The target is a DUF1292 domain-containing protein from Clostridium.

Target sequence: MNHSEFITVYNDAGKKVELELIDVVKLGSDEYVIAGPKDSNEAYAYKAVKRSASEVEYMSIGAGAEFNRVLEKFNSQDH

Starting nanobody, numbered sequentially along the chain: QVQLVETGGGLVQPGGSLKLSCAASGSTSSIRAIGWYRQAPGKQRELVATMNRRGYIFSEDSVKGRFTISRDNAKNTVYLQMNSLKPEDTAVYYCNAGVGTRGIIHYWGQGTQVTVSS

Co-folded model of the target and the binder:
Amino acid sequence: MNHSEFITVYNDAGKKVELELIDVVKLGSDEYVIAGPKDSNEAYAYKAVKRSASEVEYMSIGAGAEFNRVLEKFNSQDH
Amino acid sequence: QVQLVETGGGLVQPGGSLKLSCAASGSTSSIRAIGWYRQAPGKQRELVATMNRRGYIFSEDSVKGRFTISRDNAKNTVYLQMNSLKPEDTAVYYCNAGVGTRGIIHYWGQGTQVTVSS
Repeated sequence: MNHSEFITVYNDAGKKVELELIDVVKLGSDEYVIAGPKDSNEAYAYKAVKRSASEVEYMSIGAGAEFNRVLEKFNSQDH
Repeated sequence: QVQLVETGGGLVQPGGSLKLSCAASGSTSSIRAIGWYRQAPGKQRELVATMNRRGYIFSEDSVKGRFTISRDNAKNTVYLQMNSLKPEDTAVYYCNAGVGTRGIIHYWGQGTQVTVSS
């Protein structure tokens, strides 16, 4: 199975980190990704922001209401 | 209809450890995610760690590396192993289960007090 896709995010120290894409979550017109380290059950949520035709930036969304809505949507999706 | 009962809270010194347990009963096969939230006096309730049906774990940054969530499906019990405890971890810890197919319904336990004090 060759479904591994990676995204690049910047941590709080400004260092690039590559994470394996787990899922995409859509809330209205906003799009989010769930991603985590390879070989780990840890998961994180990022907002996908289209910067140009060929560039998507992945932004932290904190731990407030936006995060909670993304988490609930992800947890409700069937597999 | 899910019932959640927390145990394992108590008073510990900084640097100590505790293991919380949350026993789930009722319609437990409908649980989509189960985990721990905490609320300190005067603060909003915040996520500590949660595990969904697929085994993915989301946790709050301040507890990463110190707290570990795990599950025993045979006992319908989720655990929170808390190591390297700090005074800032003092709070009531609540078990939460998210249940449902379209709209998530949240069930909460009564909470268990954790106090980290020298």

The structures and the direction of every binding change are computed predictions, with no measurement to confirm them.

The first mutant, Asn52→Arg + Arg54→Gly in the nanobody's CDR2, ranks far worse than the starting design, which remains the template, the best design so far. In the template, Asn52 hydrogen-bonds to target Asn75, while Arg54 forms a salt bridge with target Asp23 and touches target Phe74, hydrogen-bonding to its backbone. The mutant cannot be placed reliably on the target. Glycine removes a well-connected side chain and arginine may crowd position 52, but the two effects cannot be separated.

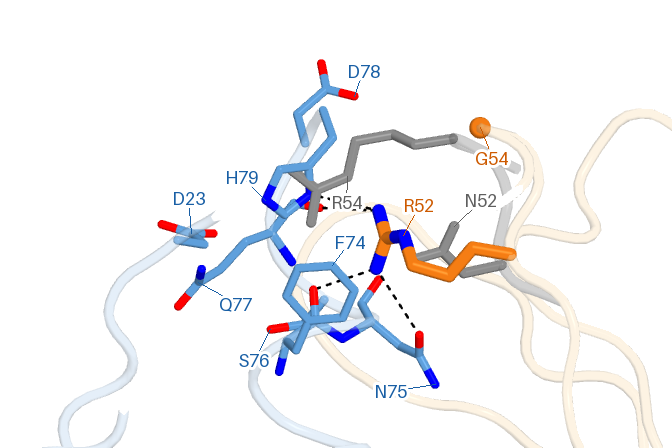
Asn52→Arg + Arg54→Gly near target Asp23, Phe74 and Asn75, with old side chains in gray, new ones in orange and target residues in blue. Here and below, any dashes link polar atoms that lie close in one sampled model; the text counts only contacts that most of the models share.

His106→Asn, in CDR3, ranks about the same as the template and is not kept. Histidine lies against target Glu72 and hydrogen-bonds to it, whereas the smaller asparagine only grazes it. The nanobody's Arg32 also loses its hydrogen bond to the backbone of target Ser76. Neither bond appears essential.

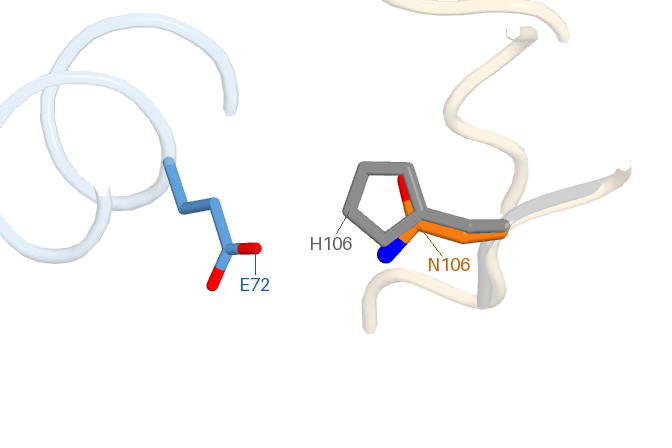
His106→Asn beside target Glu72.

With Arg32→Gln in CDR1, the mutant ranks better and becomes the template. Arginine makes a salt bridge with target Asp78 and a hydrogen bond to the backbone of target Ser76; glutamine simply rests against Ser76. The contacts do not explain the gain, though they suggest that this exchange can afford to lose a salt bridge.

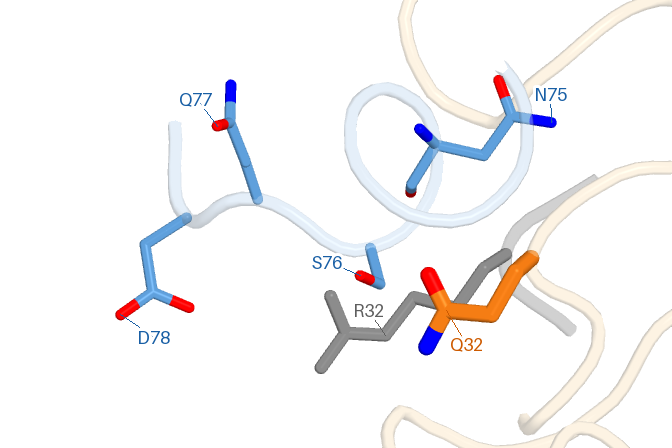
Arg32→Gln beside target Asn75, Ser76, Gln77 and Asp78.

Ile57→Thr, in CDR2, leaves the ranking essentially unchanged, and the template stays. Both residues form main-chain hydrogen bonds with the backbone of target Asn41 and Ala43. Threonine replaces isoleucine's packing against Asn41 with a further hydrogen bond to that residue's backbone. Main-chain pairing needs no particular side chain, which probably explains the tolerance.

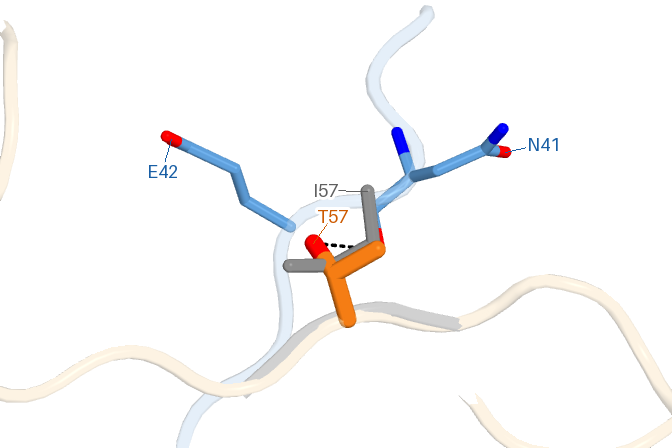
Ile57→Thr beside target Asn41 and Glu42.

The mutant Ile57→Val + Phe58→Tyr ranks worse and is set aside. Valine preserves the backbone pairing and touches target Asn41 and Glu42. The greater change is at CDR2 position 58, where phenylalanine nestles among target Ile34, Ala43, Tyr44, Phe67, Leu71 and Phe74, but tyrosine retains only Phe67. The nanobody's framework Leu47 also loses contact with that residue. A hydroxyl is probably unwelcome in this hydrophobic pocket, although tyrosine is not tested alone.

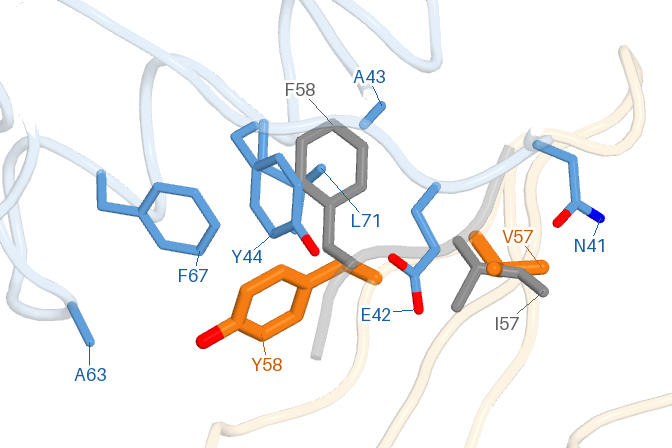
Ile57→Val + Phe58→Tyr among target Asn41, Ala43, Tyr44, Phe67 and Leu71.

Arg53→Asp + Gly98→Gln + His106→Asn ranks better, and all three substitutions enter the template. Neither Arg53 in CDR2 nor Gly98 in CDR3 has a lasting target contact. In their place, Asp53 hydrogen-bonds to target His79, and Gln98 lies against target Glu72 and hydrogen-bonds to its backbone. Asn106 gives up histidine's bond to Glu72. Elsewhere on the nanobody, Thr50 meets target Leu71 and Arg54 gains a salt bridge with target Asp78. Since His106→Asn was neutral alone, the gain probably comes from position 53, position 98 or both.

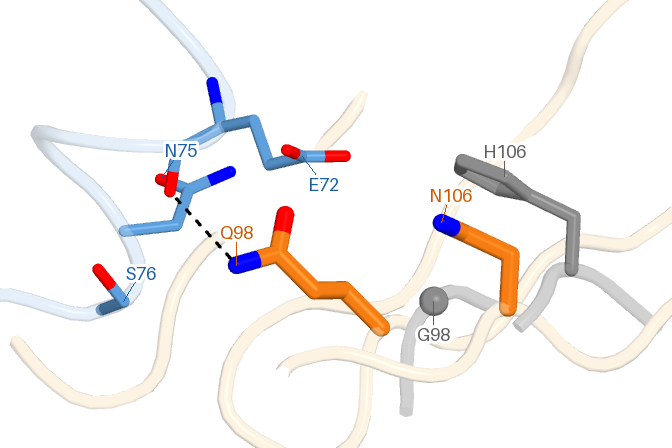
Gly98→Gln + His106→Asn near target Glu72, Asn75 and Ser76.

Asn52→Arg + Arg54→Tyr ranks far worse and is discarded. In the template, Asn52 touches and hydrogen-bonds to target Asn75, while Arg54 engages target Asp23, Asp78 and Phe74. The mutant again has no dependable placement. Tyrosine restores bulk at position 54 but cannot form salt bridges. Because this mutant shares Arg52 with the first, that substitution could also account for both results.

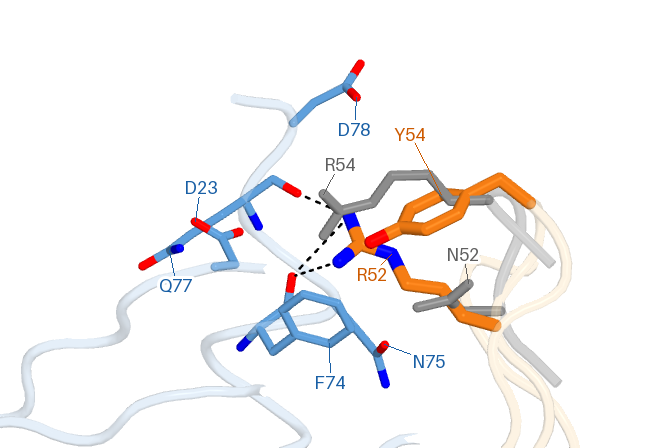
Asn52→Arg + Arg54→Tyr near target Asp23, Phe74, Asn75 and Asp78.

For Gly55→Leu in CDR2, the ranking is level with the template, so glycine stays. Glycine only brushes target Asn41, and leucine hydrogen-bonds to it through the main chain. The added side chain finds no packing partner, suggesting that there is room here but little to gain from filling it.

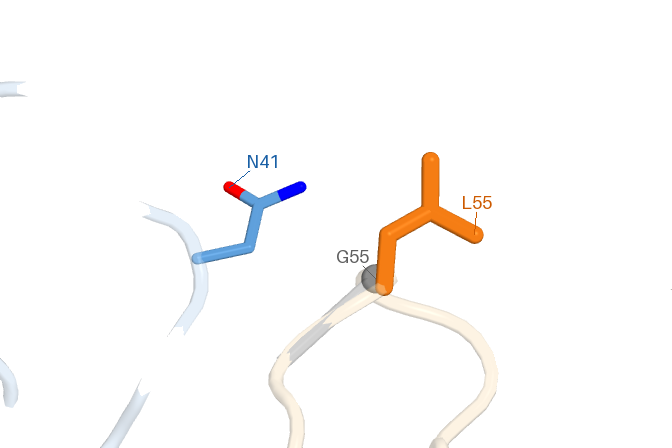
Gly55→Leu beside target Asn41.

Combining Gln32→Arg + Asp53→Arg + Gln98→Phe gives a mutant that ranks worse and is not retained. Arg32 trades packing against target Ser76 for a bond to its backbone, and Arg53 exchanges the bond to target His79 for a salt bridge with target Asp78. Phe98 lies against target Glu72 and Asn75 but cannot reproduce glutamine's hydrogen bond. The nanobody's Asn52 loses its packing against Asn75, and Arg54 loses its bonds to target Asp23 and Phe74. These losses may outweigh the new contacts, but no single substitution can be blamed.

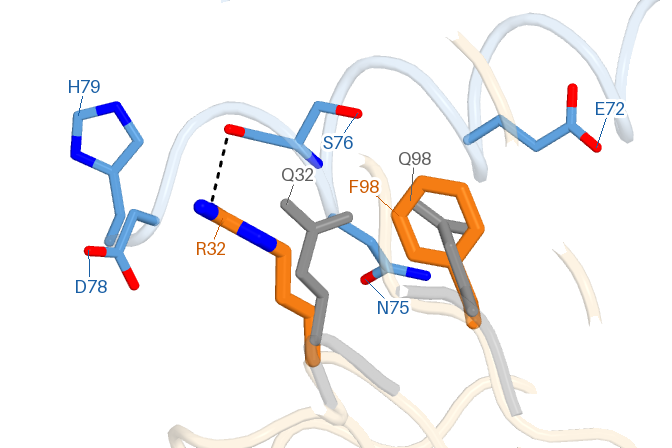
Gln32→Arg + Gln98→Phe near target Glu72, Asn75, Ser76 and Asp78.

Gly55→Asp + Phe58→Leu + Asn106→Asp ranks far worse, leaving the template in place. Asp55, like glycine, hardly reaches target Asn41. Leu58 remains in the hydrophobic pocket but no longer meets target Ile34 or Tyr44, and Asp106 puts a negative charge near target Glu72. The nanobody's Asp53 loses target His79, while Arg54 shifts from target Asp78 to His79. An underfilled pocket and charge repulsion are both plausible causes.

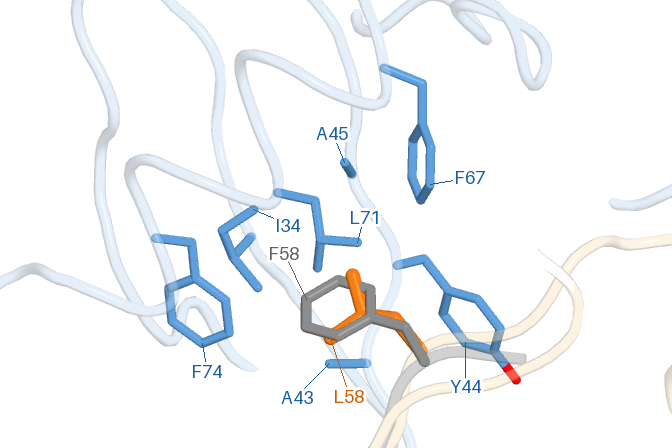
Phe58→Leu among target Ile34, Ala43, Tyr44, Phe67, Leu71 and Phe74.

The CDR2 mutant Asp53→Tyr + Gly55→Phe + Ile57→Asn ranks far worse and is dropped. Tyr53 loses the bond to target His79 and only skims target Asp78. Phe55 is as marginal to target Asn41 as glycine, while Asn57 keeps the backbone pairing. The whole nanobody shifts, losing Gln32's packing against target Ser76, Asn52's against target Asn75, and Arg54's salt bridge with target Asp23. The added rings may be hard to accommodate together, though their roles are not isolated.

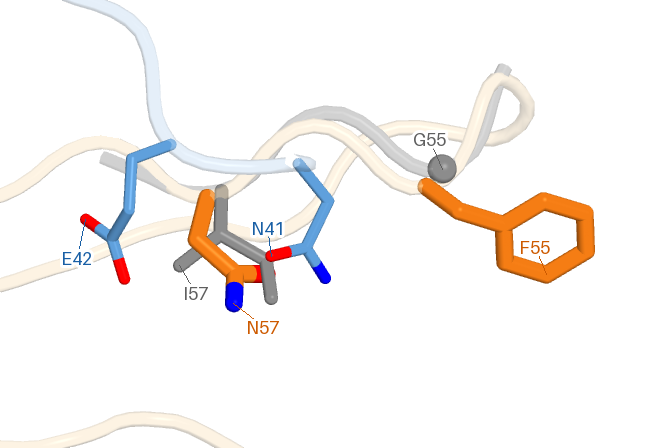
Gly55→Phe + Ile57→Asn beside target Asn41 and Glu42.

Gln32→Ser + Asp53→Thr + Asn106→Arg ranks far worse than the template, which stands. Ser32 falls short of target Ser76 and just brushes target Asn75, and Thr53 has no lasting contact to replace the bond to target His79. Arg106 turns a faint contact with target Glu72 into a salt bridge, but Arg54 loses its own with target Asp78. The new charge pair apparently cannot offset the accompanying changes.

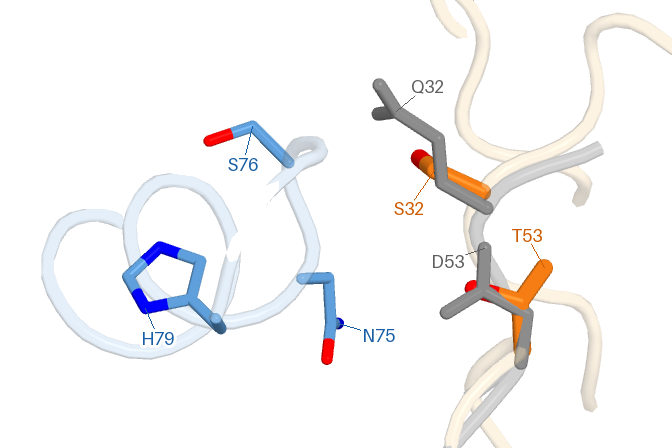
Gln32→Ser + Asp53→Thr near target Asn75, Ser76 and His79.

With Phe58→Leu + Ile104→Leu + Asn106→Asp, the mutant ranks far worse and is not adopted. Leu58 again misses target Ile34 and Tyr44. In CDR3, Leu104 adds target Asn75 to isoleucine's contacts with target Glu72 and Ser76, while Asp106 has no steady partner. The nanobody's Tyr37, Thr101 and Arg102 gain contacts, but Gln32, Asn52 and Asp53 lose some. Leu58 and Asp106 have now appeared together in two much lower-ranked mutants, so either may be responsible.

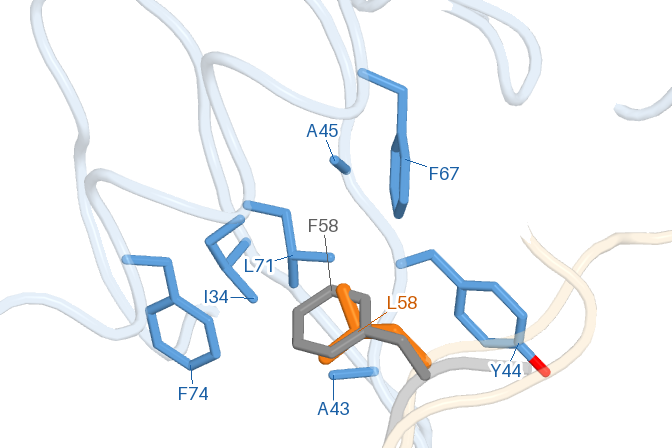
Phe58→Leu in the pocket lined by target Ile34, Ala43, Tyr44, Phe67, Leu71 and Phe74.

Gln32→Arg + Ile34→Leu, both in CDR1, ranks better and becomes the template. Where glutamine only rests against target Ser76, arginine hydrogen-bonds to the backbone of target Asn75, Ser76 and Gln77 and lies along Asn75 and Ser76. Nanobody position 34 has no steady target contact before or after. Asn106 gains a bond to target Glu72, and Arg54 trades its salt bridge with target Asp78 for contact with target His79, while Ala33 and Asn52 lose packing against Asn75. Arginine was disfavored at position 32 earlier, so its value probably depends on context. Leu34 may help position the loop, but it is not tested alone.

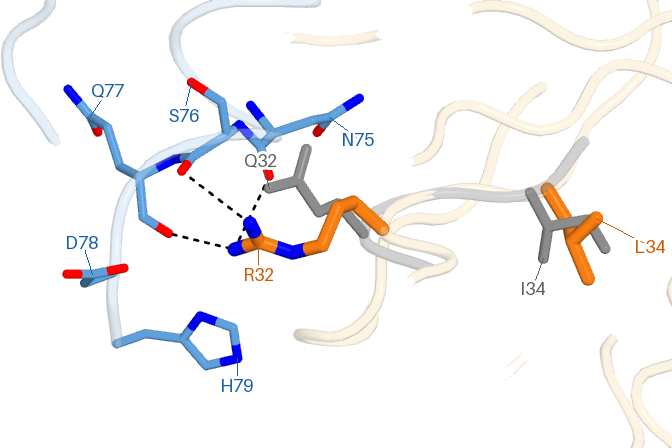
Gln32→Arg + Ile34→Leu near target Asn75, Ser76, Gln77 and His79.

Arg54→Leu ranks worse, and arginine is kept. Leucine still touches target His79 but loses the salt bridge with target Asp23 and both the packing and the backbone hydrogen bond at target Phe74. The nanobody's Thr50 also parts from target Leu71, and new bonds from framework Tyr37 and Leu47 do not compensate. This single substitution suggests that the site needs arginine's reach and charged tip, consistent with the glycine and tyrosine mutants.

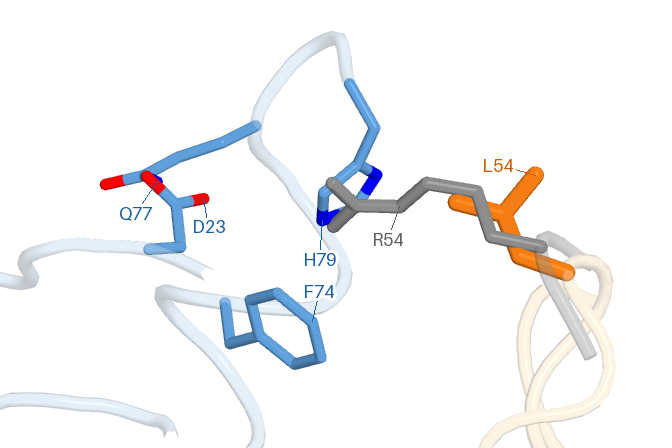
Arg54→Leu near target Asp23, Phe74 and His79.

Ala33→Gln + Asn52→Thr + Gly55→Gln ranks worse and is not carried forward. In CDR1, Gln33 reaches target Leu71 and hydrogen-bonds to target Asn75, which alanine only grazes. Thr52, however, loses asparagine's bond to Asn75, and Gln55 stays as peripheral to target Asn41 as glycine. The nanobody's Arg54 loses target Asp23, and Thr50 loses Leu71. Disturbed CDR2 contacts probably outweigh the new bond, although the substitutions are not separated.

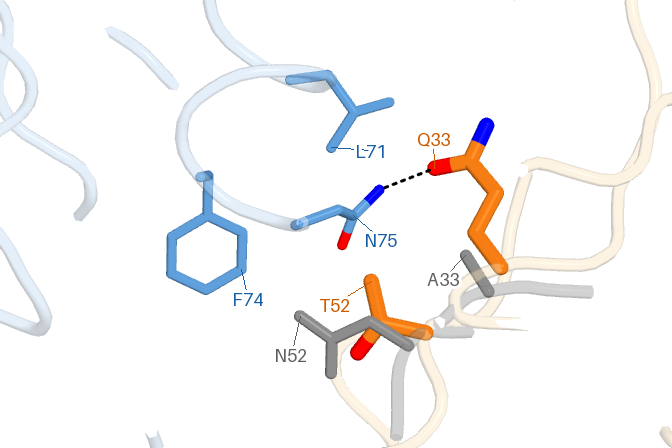
Ala33→Gln + Asn52→Thr near target Leu71, Phe74 and Asn75.

The best design overall carries Ile34→Leu + Arg53→Asp + Gly98→Gln + His106→Asn, with position 32 back at its original arginine. It ranks far better than the start, and its interface is predicted with confidence.

Final nanobody: QVQLVETGGGLVQPGGSLKLSCAASGSTSSIRALGWYRQAPGKQRELVATMNDRGYIFSEDSVKGRFTISRDNAKNTVYLQMNSLKPEDTAVYYCNAQVGTRGIINYWGQGTQVTVSS

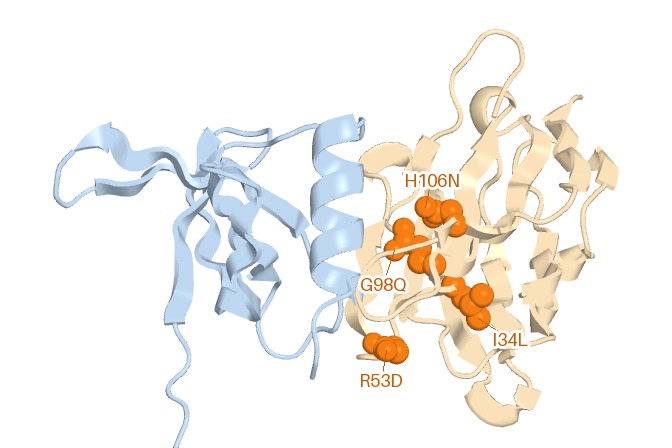
The final complex, with the target in pale blue, the nanobody in pale orange and side chains that differ from the start as orange spheres.

Against this target, the predictions favor a nanobody anchored by CDR2. Phenylalanine at position 58 fills the pocket formed by target Ile34, Ala43, Tyr44, Phe67, Leu71 and Phe74, flanked by the nanobody's Tyr56, Leu47 and Thr50. Position 54 favors arginine, which reaches target Asp23 and the Phe74 backbone, and position 52 favors a compact asparagine bonded to target Asn75. Position 57 pairs with target Asn41 and Ala43 through its main chain and accepts isoleucine or threonine.

Around target Glu72 to His79, the predictions favor well-placed hydrogen bonds. In the final model, Gln98 bonds to target Asn75, Asn106 to target Glu72, and Arg32, in a loop carrying Leu34, to the backbone of target Asn75 to Gln77. Asp53 belongs to the favored combination, although its bond to target His79 is not a steady feature of that model.

The clearest change to avoid is replacing Arg54. Replacing Asn52 or Phe58, or placing an acid at position 106, also accompanies lower rankings, though only in combined mutants. Bulk at position 55 brings no predicted benefit, and a new salt bridge does not by itself promise stronger predicted binding.